A binder at this site has to cover nonpolar side chains on a helix and a neighbouring strand, satisfy the strand's exposed backbone, and accommodate the arginines and glutamates around them. The target is a DUF3301 domain-containing protein from Pseudomonadota, and the binder is a nanobody of 123 residues. All structures and binding outcomes here are computed predictions, not laboratory measurements.

Target sequence: MWDSWEVFALAAIAALAWWWYDSMRARERALAVAGAACQRDGLQFLDETVECVRTRFVRDEEGRLVLRRSYRFEFSDDGHNRRAGSVVMLGATVESLYLEPFLVQ

Starting nanobody: QVQLQESGGGLVQAGGSLRLSCTTSGRTSDILTLSWFRQAPGEEREFVGAIYWADGITDYADSVKGRFTISRDNAKNTFYLQMNSLKTEDTAVYYCAARLTLYSPSEEPGYYWGQGTQVTVSS

Predicted starting complex, target first:
């Protein structure tokens, strides 16, 4: 027997699956951006990971509703320090990249 | 500072093709994203597509997906918008734009814009 809570539960599972998929795509792209930036500037990408610190619903450049995620990562310019970087993803699209000031390599 | 110069605009018949070019100069090594936008008279500026420096992946607006292709030639600091199967609705001024890597927390994310090039699609 089907009732409204069972339909709601199926919709919730589908939404969570989409959320997982979208999050994995965004994180993978953010990792690639952080790693490429570190390689470009001769920096050590510490722990080779990014952490999502903020998520918001916004409209993308086409006007579609997407998730805007801010990721933080760390890098070193001398092998001994930790400096902060961030990548902002708009859905699966890179919106911005910030690197804390470092010594030129 | 980065400078952007569009070229290749003009008049073309519906169903035709046109290739736009955007030449970049200045701080080109800091470029994060190269994008095309367009603006028809009396309308808001509309995103067309983008190419991302880190992985070379392209992204397109739904209205142009399958018809337009973005590519980049790093040796010439130039990126291209190949427009195929043009429609009268594609008539607009086309702008290239760039986002750069940020090194100061006082900088706001934003675009550096070119001057624009007119594309007119006649029926």
């Amino acid at each position: 027997m089907w009732d409204s809570w069972e339909v709601f539960a199926l919709a919730a599972i589908a939404a969570l699956a989409w959320w997982w998929y979208d999050s994995m795509r965004a994180r993978e792209r953010a990792l690639a951006v952080a790693g490429a930036a570190c390689q470009r500037d001769g920096l050590q990408f510490l722990d080779e990971t990014v952490e999502c610190v903020r998520t918001r619903f916004v409209r993308d450049e086409e006007g579609r509703l997407v998730l805007r995620r801010s990721y933080r990562f760390e890098f070193s310019d001398d092998g001994h320090n930790r400096r902060a970087g961030s990548v902002v993803m708009l859905g699966a699209t890179v919106e911005s990249l910030y690197l804390e000031p470092f010594l030129v390599q | 500072q980065v400078q952007l110069q569009e070229s290749g605009g003009g008049l073309v018949q519906a169903g035709g093709s046109l290739r736009l070019s955007c030449t970049t100069s200045g701080r080109t090594s800091d470029i994060l994203t190269l994008s095309w936008f367009r603006q028809a008279p009396g309308e808001e500026r509309e995103f067309v597509g983008a190419i991302y420096w880190a992985d070379g992946i392209t992204d397109y607006a739904d209205s142009v997906k399958g018809r337009f292709t973005i590519s980049r030639d790093n040796a010439k600091n130039t990126f291209y918008l190949q427009m195929n199967s043009l429609k009268t609705e594609d008539t607009a001024v086309y702008y290239c734009a760039a986002r750069l890597t940020l090194y100061s927390p006082s900088e706001e994310p934003g675009y550096y814009w070119g001057q624009g090039t007119q594309v007119t699609v006649s029926s």

Numbering runs sequentially along each chain, not by an antibody scheme. At the start, the nanobody's CDR2 loop lies against the target helix bearing Arg29, Val33 and Arg40. CDR1 and CDR3 meet the target strand between Val94 and Leu99, while framework residues reach a target loop at Glu61 and Glu62. Each mutant is made from, and compared with, the parent sequence, meaning the best design so far.

## T58I

The binder's Thr58, in CDR2, has no lasting contact with the target. Predicted binding after T58I is weaker, and the mutation is dropped. The mutant cannot be placed on the target reliably, so contacts do not explain the loss.

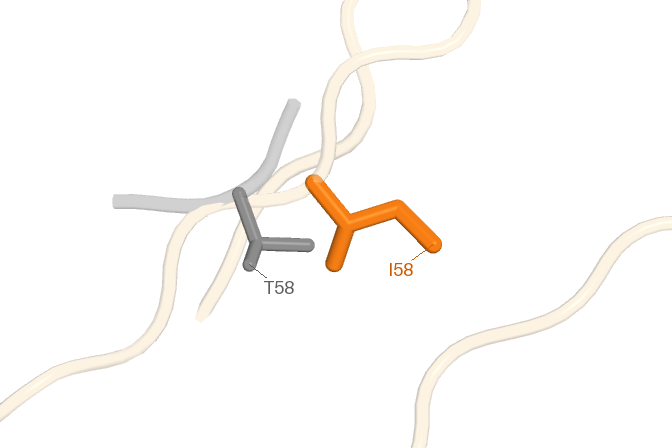
Close-up of T58I, with the old side chain gray and the new one orange; target residues, blue in other close-ups, are too distant to appear. Dashes in these pictures mark polar contacts in a single prediction; only those that persist from model to model count as bonds in the text.

## L102K+S104Y

In CDR3, Leu102 forms backbone-to-backbone hydrogen bonds with the target's Leu97 and Leu99 and rests against its Tyr98, which the binder's Ser104 only grazes. Modelled affinity following L102K+S104Y turns out lower, so the parent sequence stands. No dependable binding geometry emerges. Either the new charge or the added bulk could disturb the fit around Tyr98, but the two effects cannot be separated.

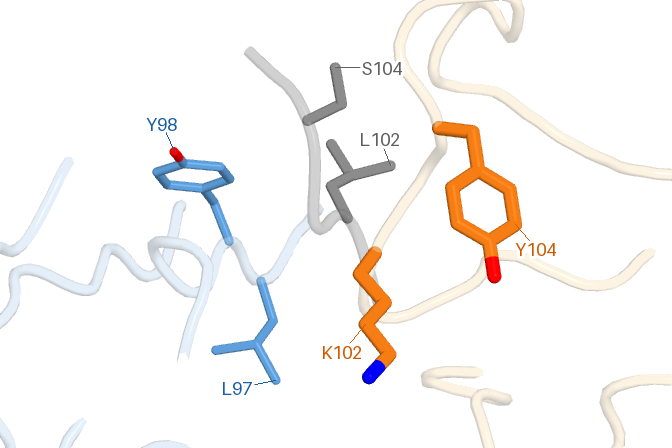
L102K+S104Y laid onto the parent's pose, beside target Leu97 and Tyr98.

## G110S

Gly110, also in the binder's CDR3, makes no consistent target contact. The binder with G110S is a stronger predicted hit than the parent sequence and takes its place. Ser110 does not engage the target either, although framework Phe37 now meets the target's Glu61. Serine allows fewer backbone conformations than glycine, so it may help indirectly by steadying the loop.

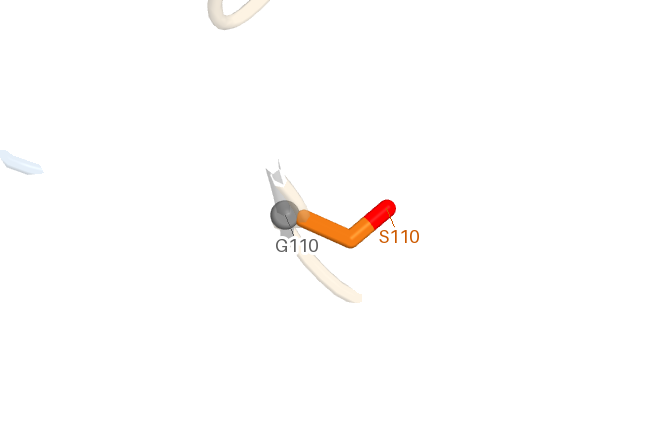
G110S, with no target residue near enough to draw.

## T101W

The binder's Thr101, in CDR3, hydrogen-bonds to Arg40 on the target helix and nestles against Leu97 and Leu99 on the strand. Computed binding after T101W is much weaker, and threonine stays. The mutant has no well-defined placement. The likely reason is that the space between helix and strand cannot take an indole ring.

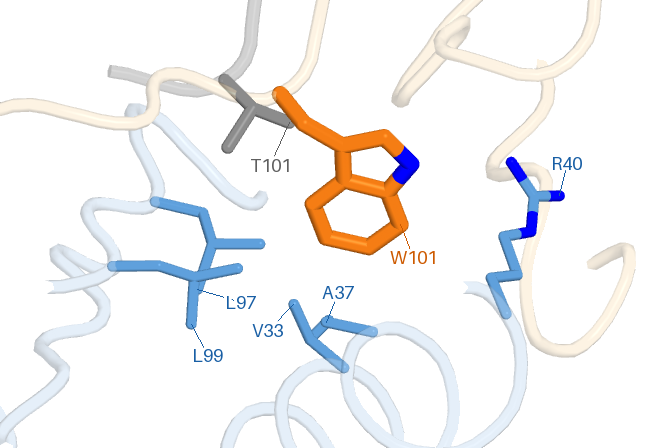
T101W among target Val33, Ala37, Arg40, Leu97 and Leu99.

## W53S

Trp53 in CDR2 covers the target's Ala36, Ala37 and Arg40. Predicted affinity following W53S turns out essentially unchanged, and the mutation is not kept. Ser53 gives up those contacts, while the binder's Tyr52 gains one with target Arg29. Either the tryptophan contributes little despite its size, or the neighbouring contact compensates.

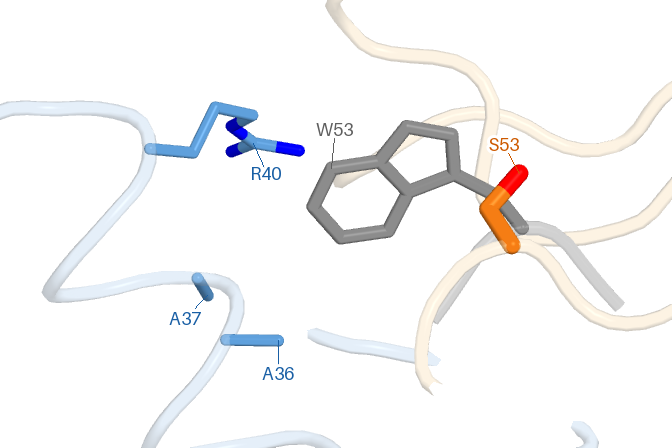
W53S opposite target Ala36, Ala37 and Arg40.

## L32G+D55S

Leu32 in CDR1 sits against the target's Val94, Ser96 and Leu97, and Asp55 in CDR2 forms a salt bridge with target Arg29. With L32G+D55S, the binder is predicted to be a far weaker hit than the parent sequence, which is retained. The complex no longer models convincingly. Removing a nonpolar contact on the strand and a charge pair on the helix together probably costs too much, though each one's share is unknown.

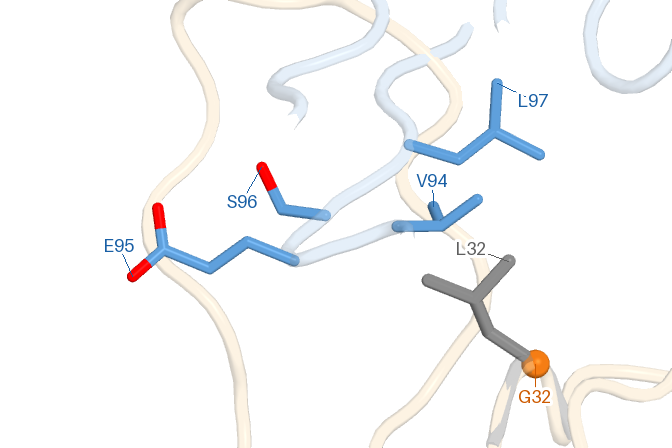
L32G laid onto the parent's pose, with target Val94, Glu95, Ser96 and Leu97.

## L102D

This mutation changes only the binder's Leu102, which pairs with the backbone of target Leu97 and Leu99 and leans on Tyr98. Binding after L102D is expected to be much weaker, so leucine remains. No reliable pose is found. Aspartate is a poor strand former and a poor partner for an aromatic face, and may undermine both pairing and packing. The earlier lysine mutant is also consistent with charge being unwelcome here.

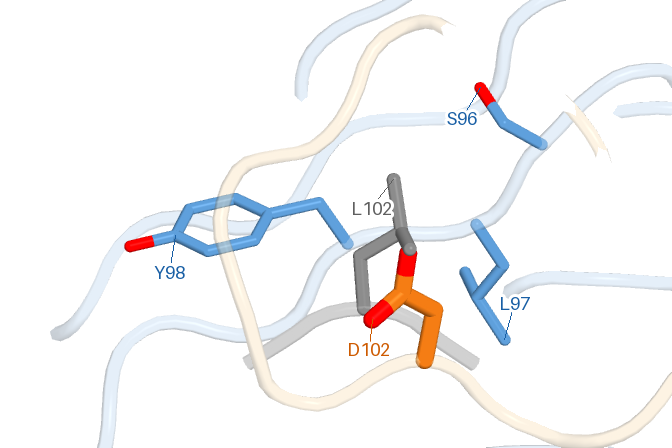
L102D alongside target Ser96, Leu97 and Tyr98.

## T33I+L102I

Thr33 in CDR1 just brushes the target's Val94, while the binder's Leu102 holds the target strand from Leu97 to Leu99. Computed affinity following T33I+L102I turns out about the same, and neither mutation is carried forward. Ile102 preserves the backbone hydrogen bonds and the Tyr98 contact, and Ile33 only skims target Val94 and Glu95. A close approach of like charges, binder Asp62 and target Glu62, disappears without evident benefit. Position 102 appears to accept another aliphatic side chain.

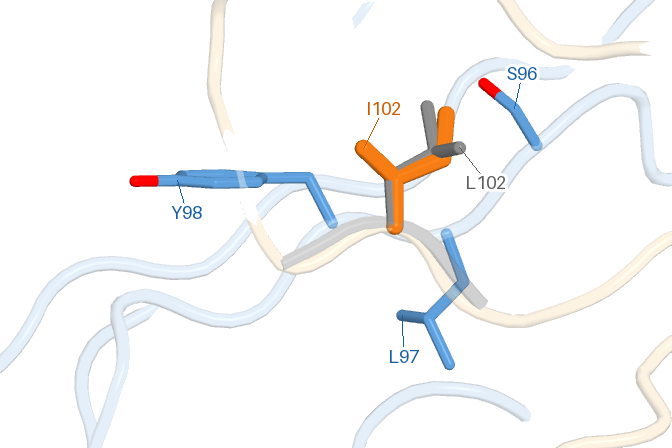
L102I alongside target Ser96, Leu97 and Tyr98.

## Y52F

Tyr52 in CDR2 lies against the target's Thr93. The binder with Y52F models as a comparable hit to the parent sequence, which stays. Phe52 contacts target Val33 and Val94 instead. The hydroxyl seems dispensable, and shifting the ring to more nonpolar neighbours brings no clear gain.

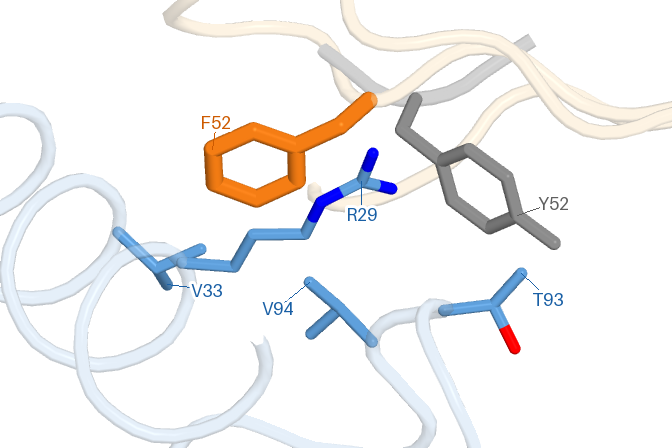
Y52F near target Arg29, Val33, Thr93 and Val94.

## A54L

Ala54 in CDR2 touches Val33 on the target helix. Predicted binding after A54L is stronger, and this mutant becomes the parent sequence. Leu54 reaches along the helix to Ala36, Ala37 and Arg40, and the binder's Tyr52 picks up target Val94. The small target alanines probably leave a shallow nonpolar surface that leucine covers better than a methyl group can.

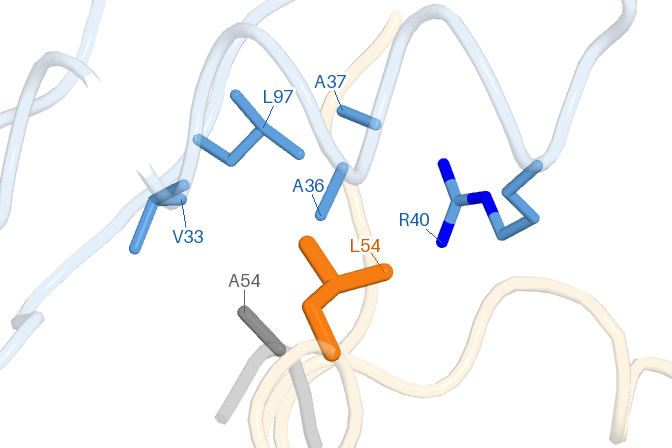
A54L with target Val33, Ala36, Ala37, Arg40 and Leu97.

## D55G

The binder's Asp55, salt-bridged to target Arg29, now changes alone. Modelled affinity following D55G turns out lower, and aspartate is retained. Gly55 has no persistent target contact. The missing charge pair is the simplest explanation and fits the earlier mutant containing D55S, although glycine may also loosen CDR2.

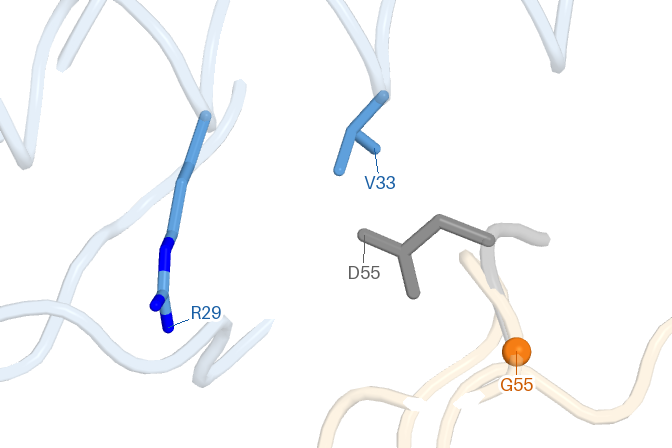
D55G beside target Arg29 and Val33.

## S104N

Ser104 in CDR3 makes only glancing contact with the target's Tyr98. The binder with S104N is a far weaker predicted hit than the parent sequence and is set aside. Its placement is uncertain, and so faint an original contact does not explain the loss. Both this mutant and the one containing S104Y enlarge the side chain, so the loop may need a small residue here to hold its shape.

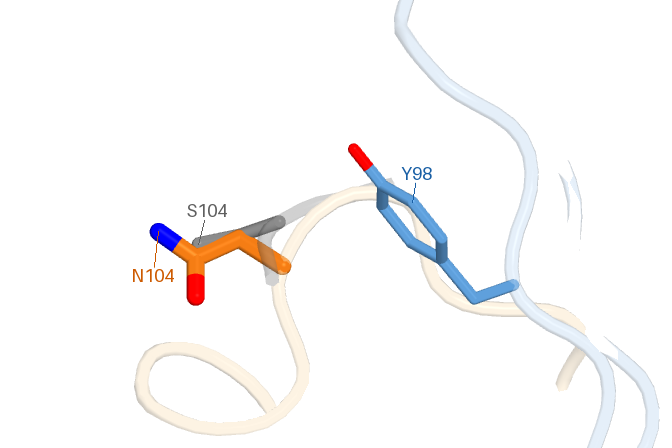
S104N laid onto the parent's pose, next to target Tyr98.

## I31L

Ile31 in CDR1 is only just within reach of target Arg40. Computed binding after I31L is about the same, so isoleucine stays. Leu31 is equally peripheral, which suggests that side-chain branching matters little at this edge of the interface.

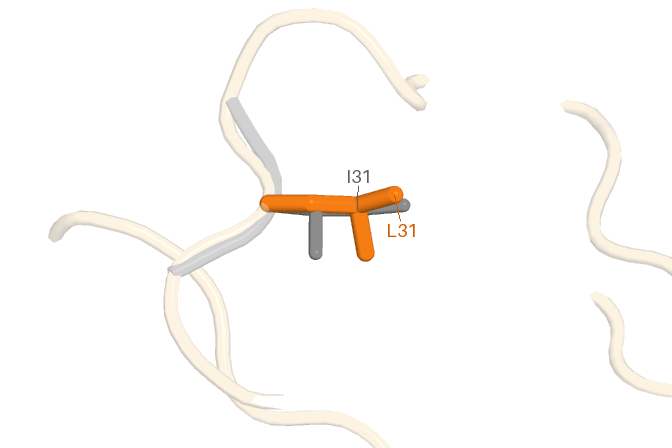
I31L, with no target residue close enough to show.

## W53L+T101I

In the current parent sequence, Trp53 no longer has a stable target contact. The binder's Thr101 still hydrogen-bonds to target Arg40 and touches Leu97 and Leu99. Predicted affinity following W53L+T101I turns out higher, and both mutations are carried forward.

Leu53 stays clear of the target, and Ile101 keeps the leucine contacts without the hydrogen bond. The binder's Leu32, Tyr52 and Leu54 lose contact with target Val94, Thr93 and Arg40, respectively, so the contacts alone do not account for the gain. Isoleucine may suit the target leucines better than threonine while avoiding tryptophan's bulk, but neither mutation is tested alone and the credit belongs to the pair.

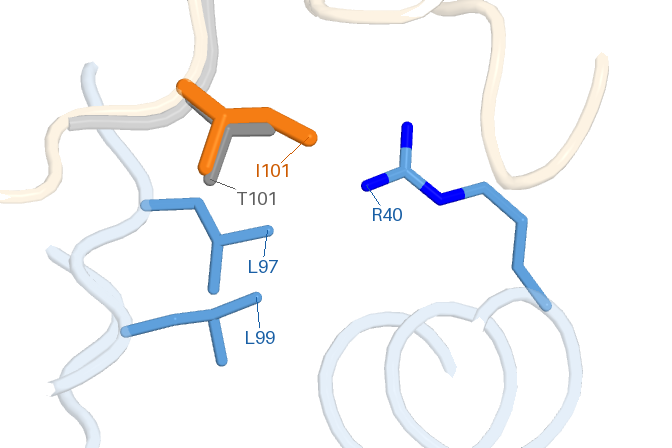
T101I with target Arg40, Leu97 and Leu99.

## I57G

Ile57 in CDR2 rests on the target's Arg29. With I57G, the binder is expected to be a comparable hit to the parent sequence, which is kept. Gly57 scarcely reaches the arginine, implying that the isoleucine's packing adds little, unlike the salt bridge to the same target residue.

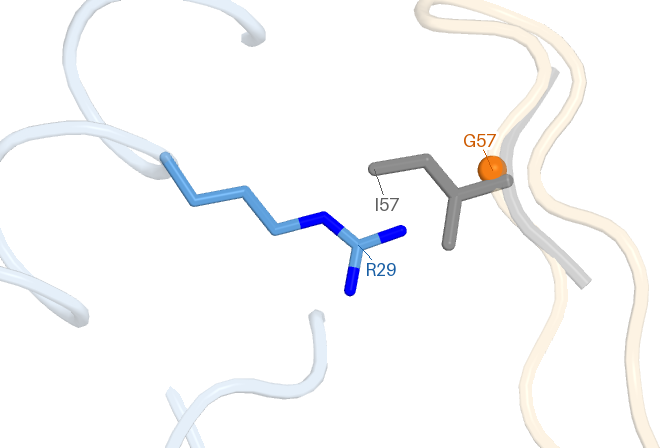
I57G beside target Arg29.

## Y52L

The binder's Tyr52 now leans on target Val94. Modelled binding after Y52L is effectively the same, and tyrosine remains. Leu52 maintains the Val94 contact. Together with Y52F, this suggests that a sizeable hydrophobic group suffices, whether aromatic or not.

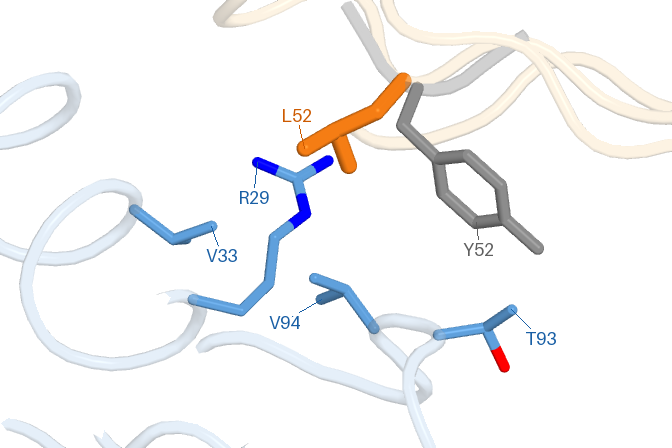
Y52L near target Arg29, Val33, Thr93 and Val94.

## I57Q

This mutation puts a polar side chain in place of the binder's Ile57, which lies against target Arg29. Computed affinity following I57Q turns out roughly unchanged, and the parent sequence stands. Gln57 also lies against the arginine. As with glycine, the position seems tolerant.

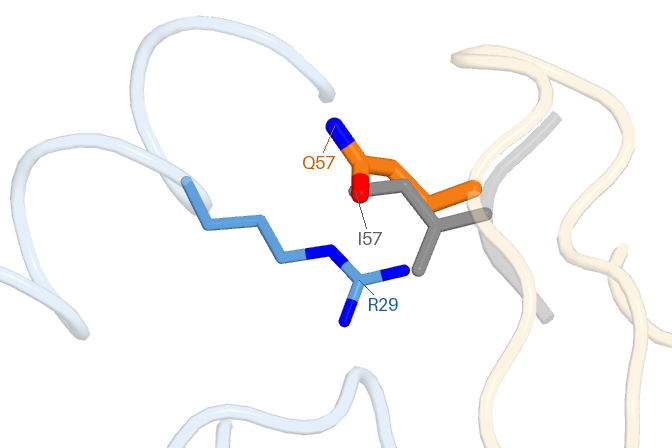
I57Q beside target Arg29.

## R99Y

Arg99 in CDR3 hydrogen-bonds to the backbone of target Glu95 in the starting design, but only grazes that residue in the parent sequence. The binder with R99Y is predicted to be a far weaker hit, so arginine stays. Tyr99 settles against target Ser96, while the binder's Pro109 loses its Ser96 contact and its Tyr111 loses a hydrogen bond to target Glu61. The ring may displace the far end of CDR3, and losing a positive charge near Glu95 could add to the cost.

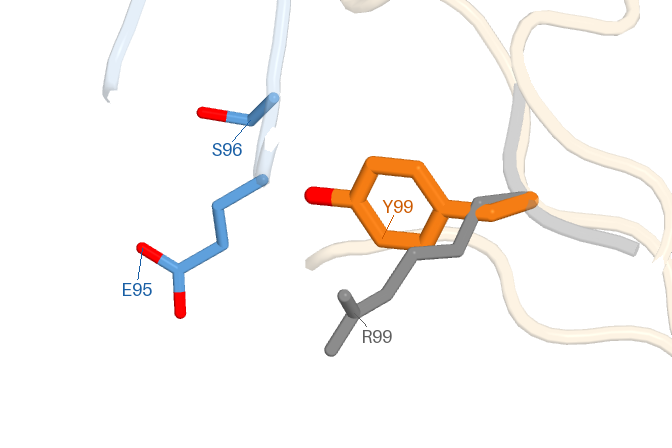
R99Y with target Glu95 and Ser96.

## The resulting design

The best design overall is G110S+A54L+W53L+T101I. Its predicted binding is far stronger than that of the start, and its interface is modelled with confidence.

Final nanobody: QVQLQESGGGLVQAGGSLRLSCTTSGRTSDILTLSWFRQAPGEEREFVGAIYLLDGITDYADSVKGRFTISRDNAKNTFYLQMNSLKTEDTAVYYCAARLILYSPSEEPSYYWGQGTQVTVSS

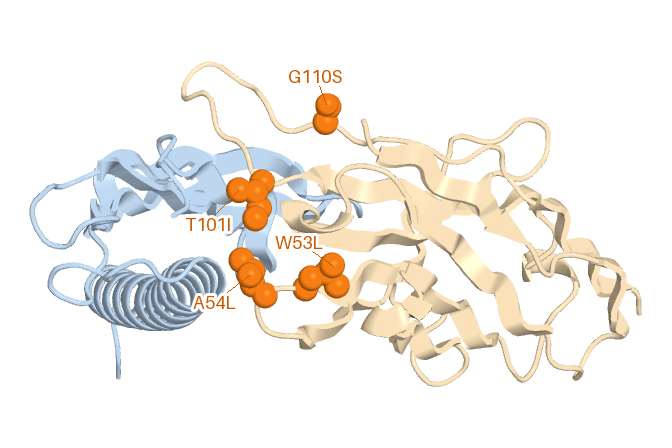
The whole final complex, with the target pale blue, the binder pale orange and side chains that differ from the start as orange spheres.

Along the target strand, the predictions favor a CDR3 that pairs with the backbone of Leu97 and Leu99. Binder position 102 suits leucine or isoleucine against target Tyr98, and position 101 suits a compact branched side chain, with isoleucine favored in combination with Leu53. The binder's Leu32 also covers this strand and is worth preserving, though its contribution is not isolated.

On the helix, the predictions favor leucine at binder position 54, over target Ala36 and Ala37, and aspartate at 55, paired with target Arg29. Binder position 52 accepts several hydrophobic residues, and 53 and 57 tolerate very different side chains. At the target loop, the binder's Phe37, Phe47 and Tyr111 meet Glu61, but none is tested by mutation.

The predictions disfavor a bulky ring at binder position 101, charge at 102, especially aspartate, and removal of the acid at 55. They also favor keeping the binder's Thr58, Arg99, Ser104 and Ser110, which have little or no target contact but may hold the loops in the shape this site requires.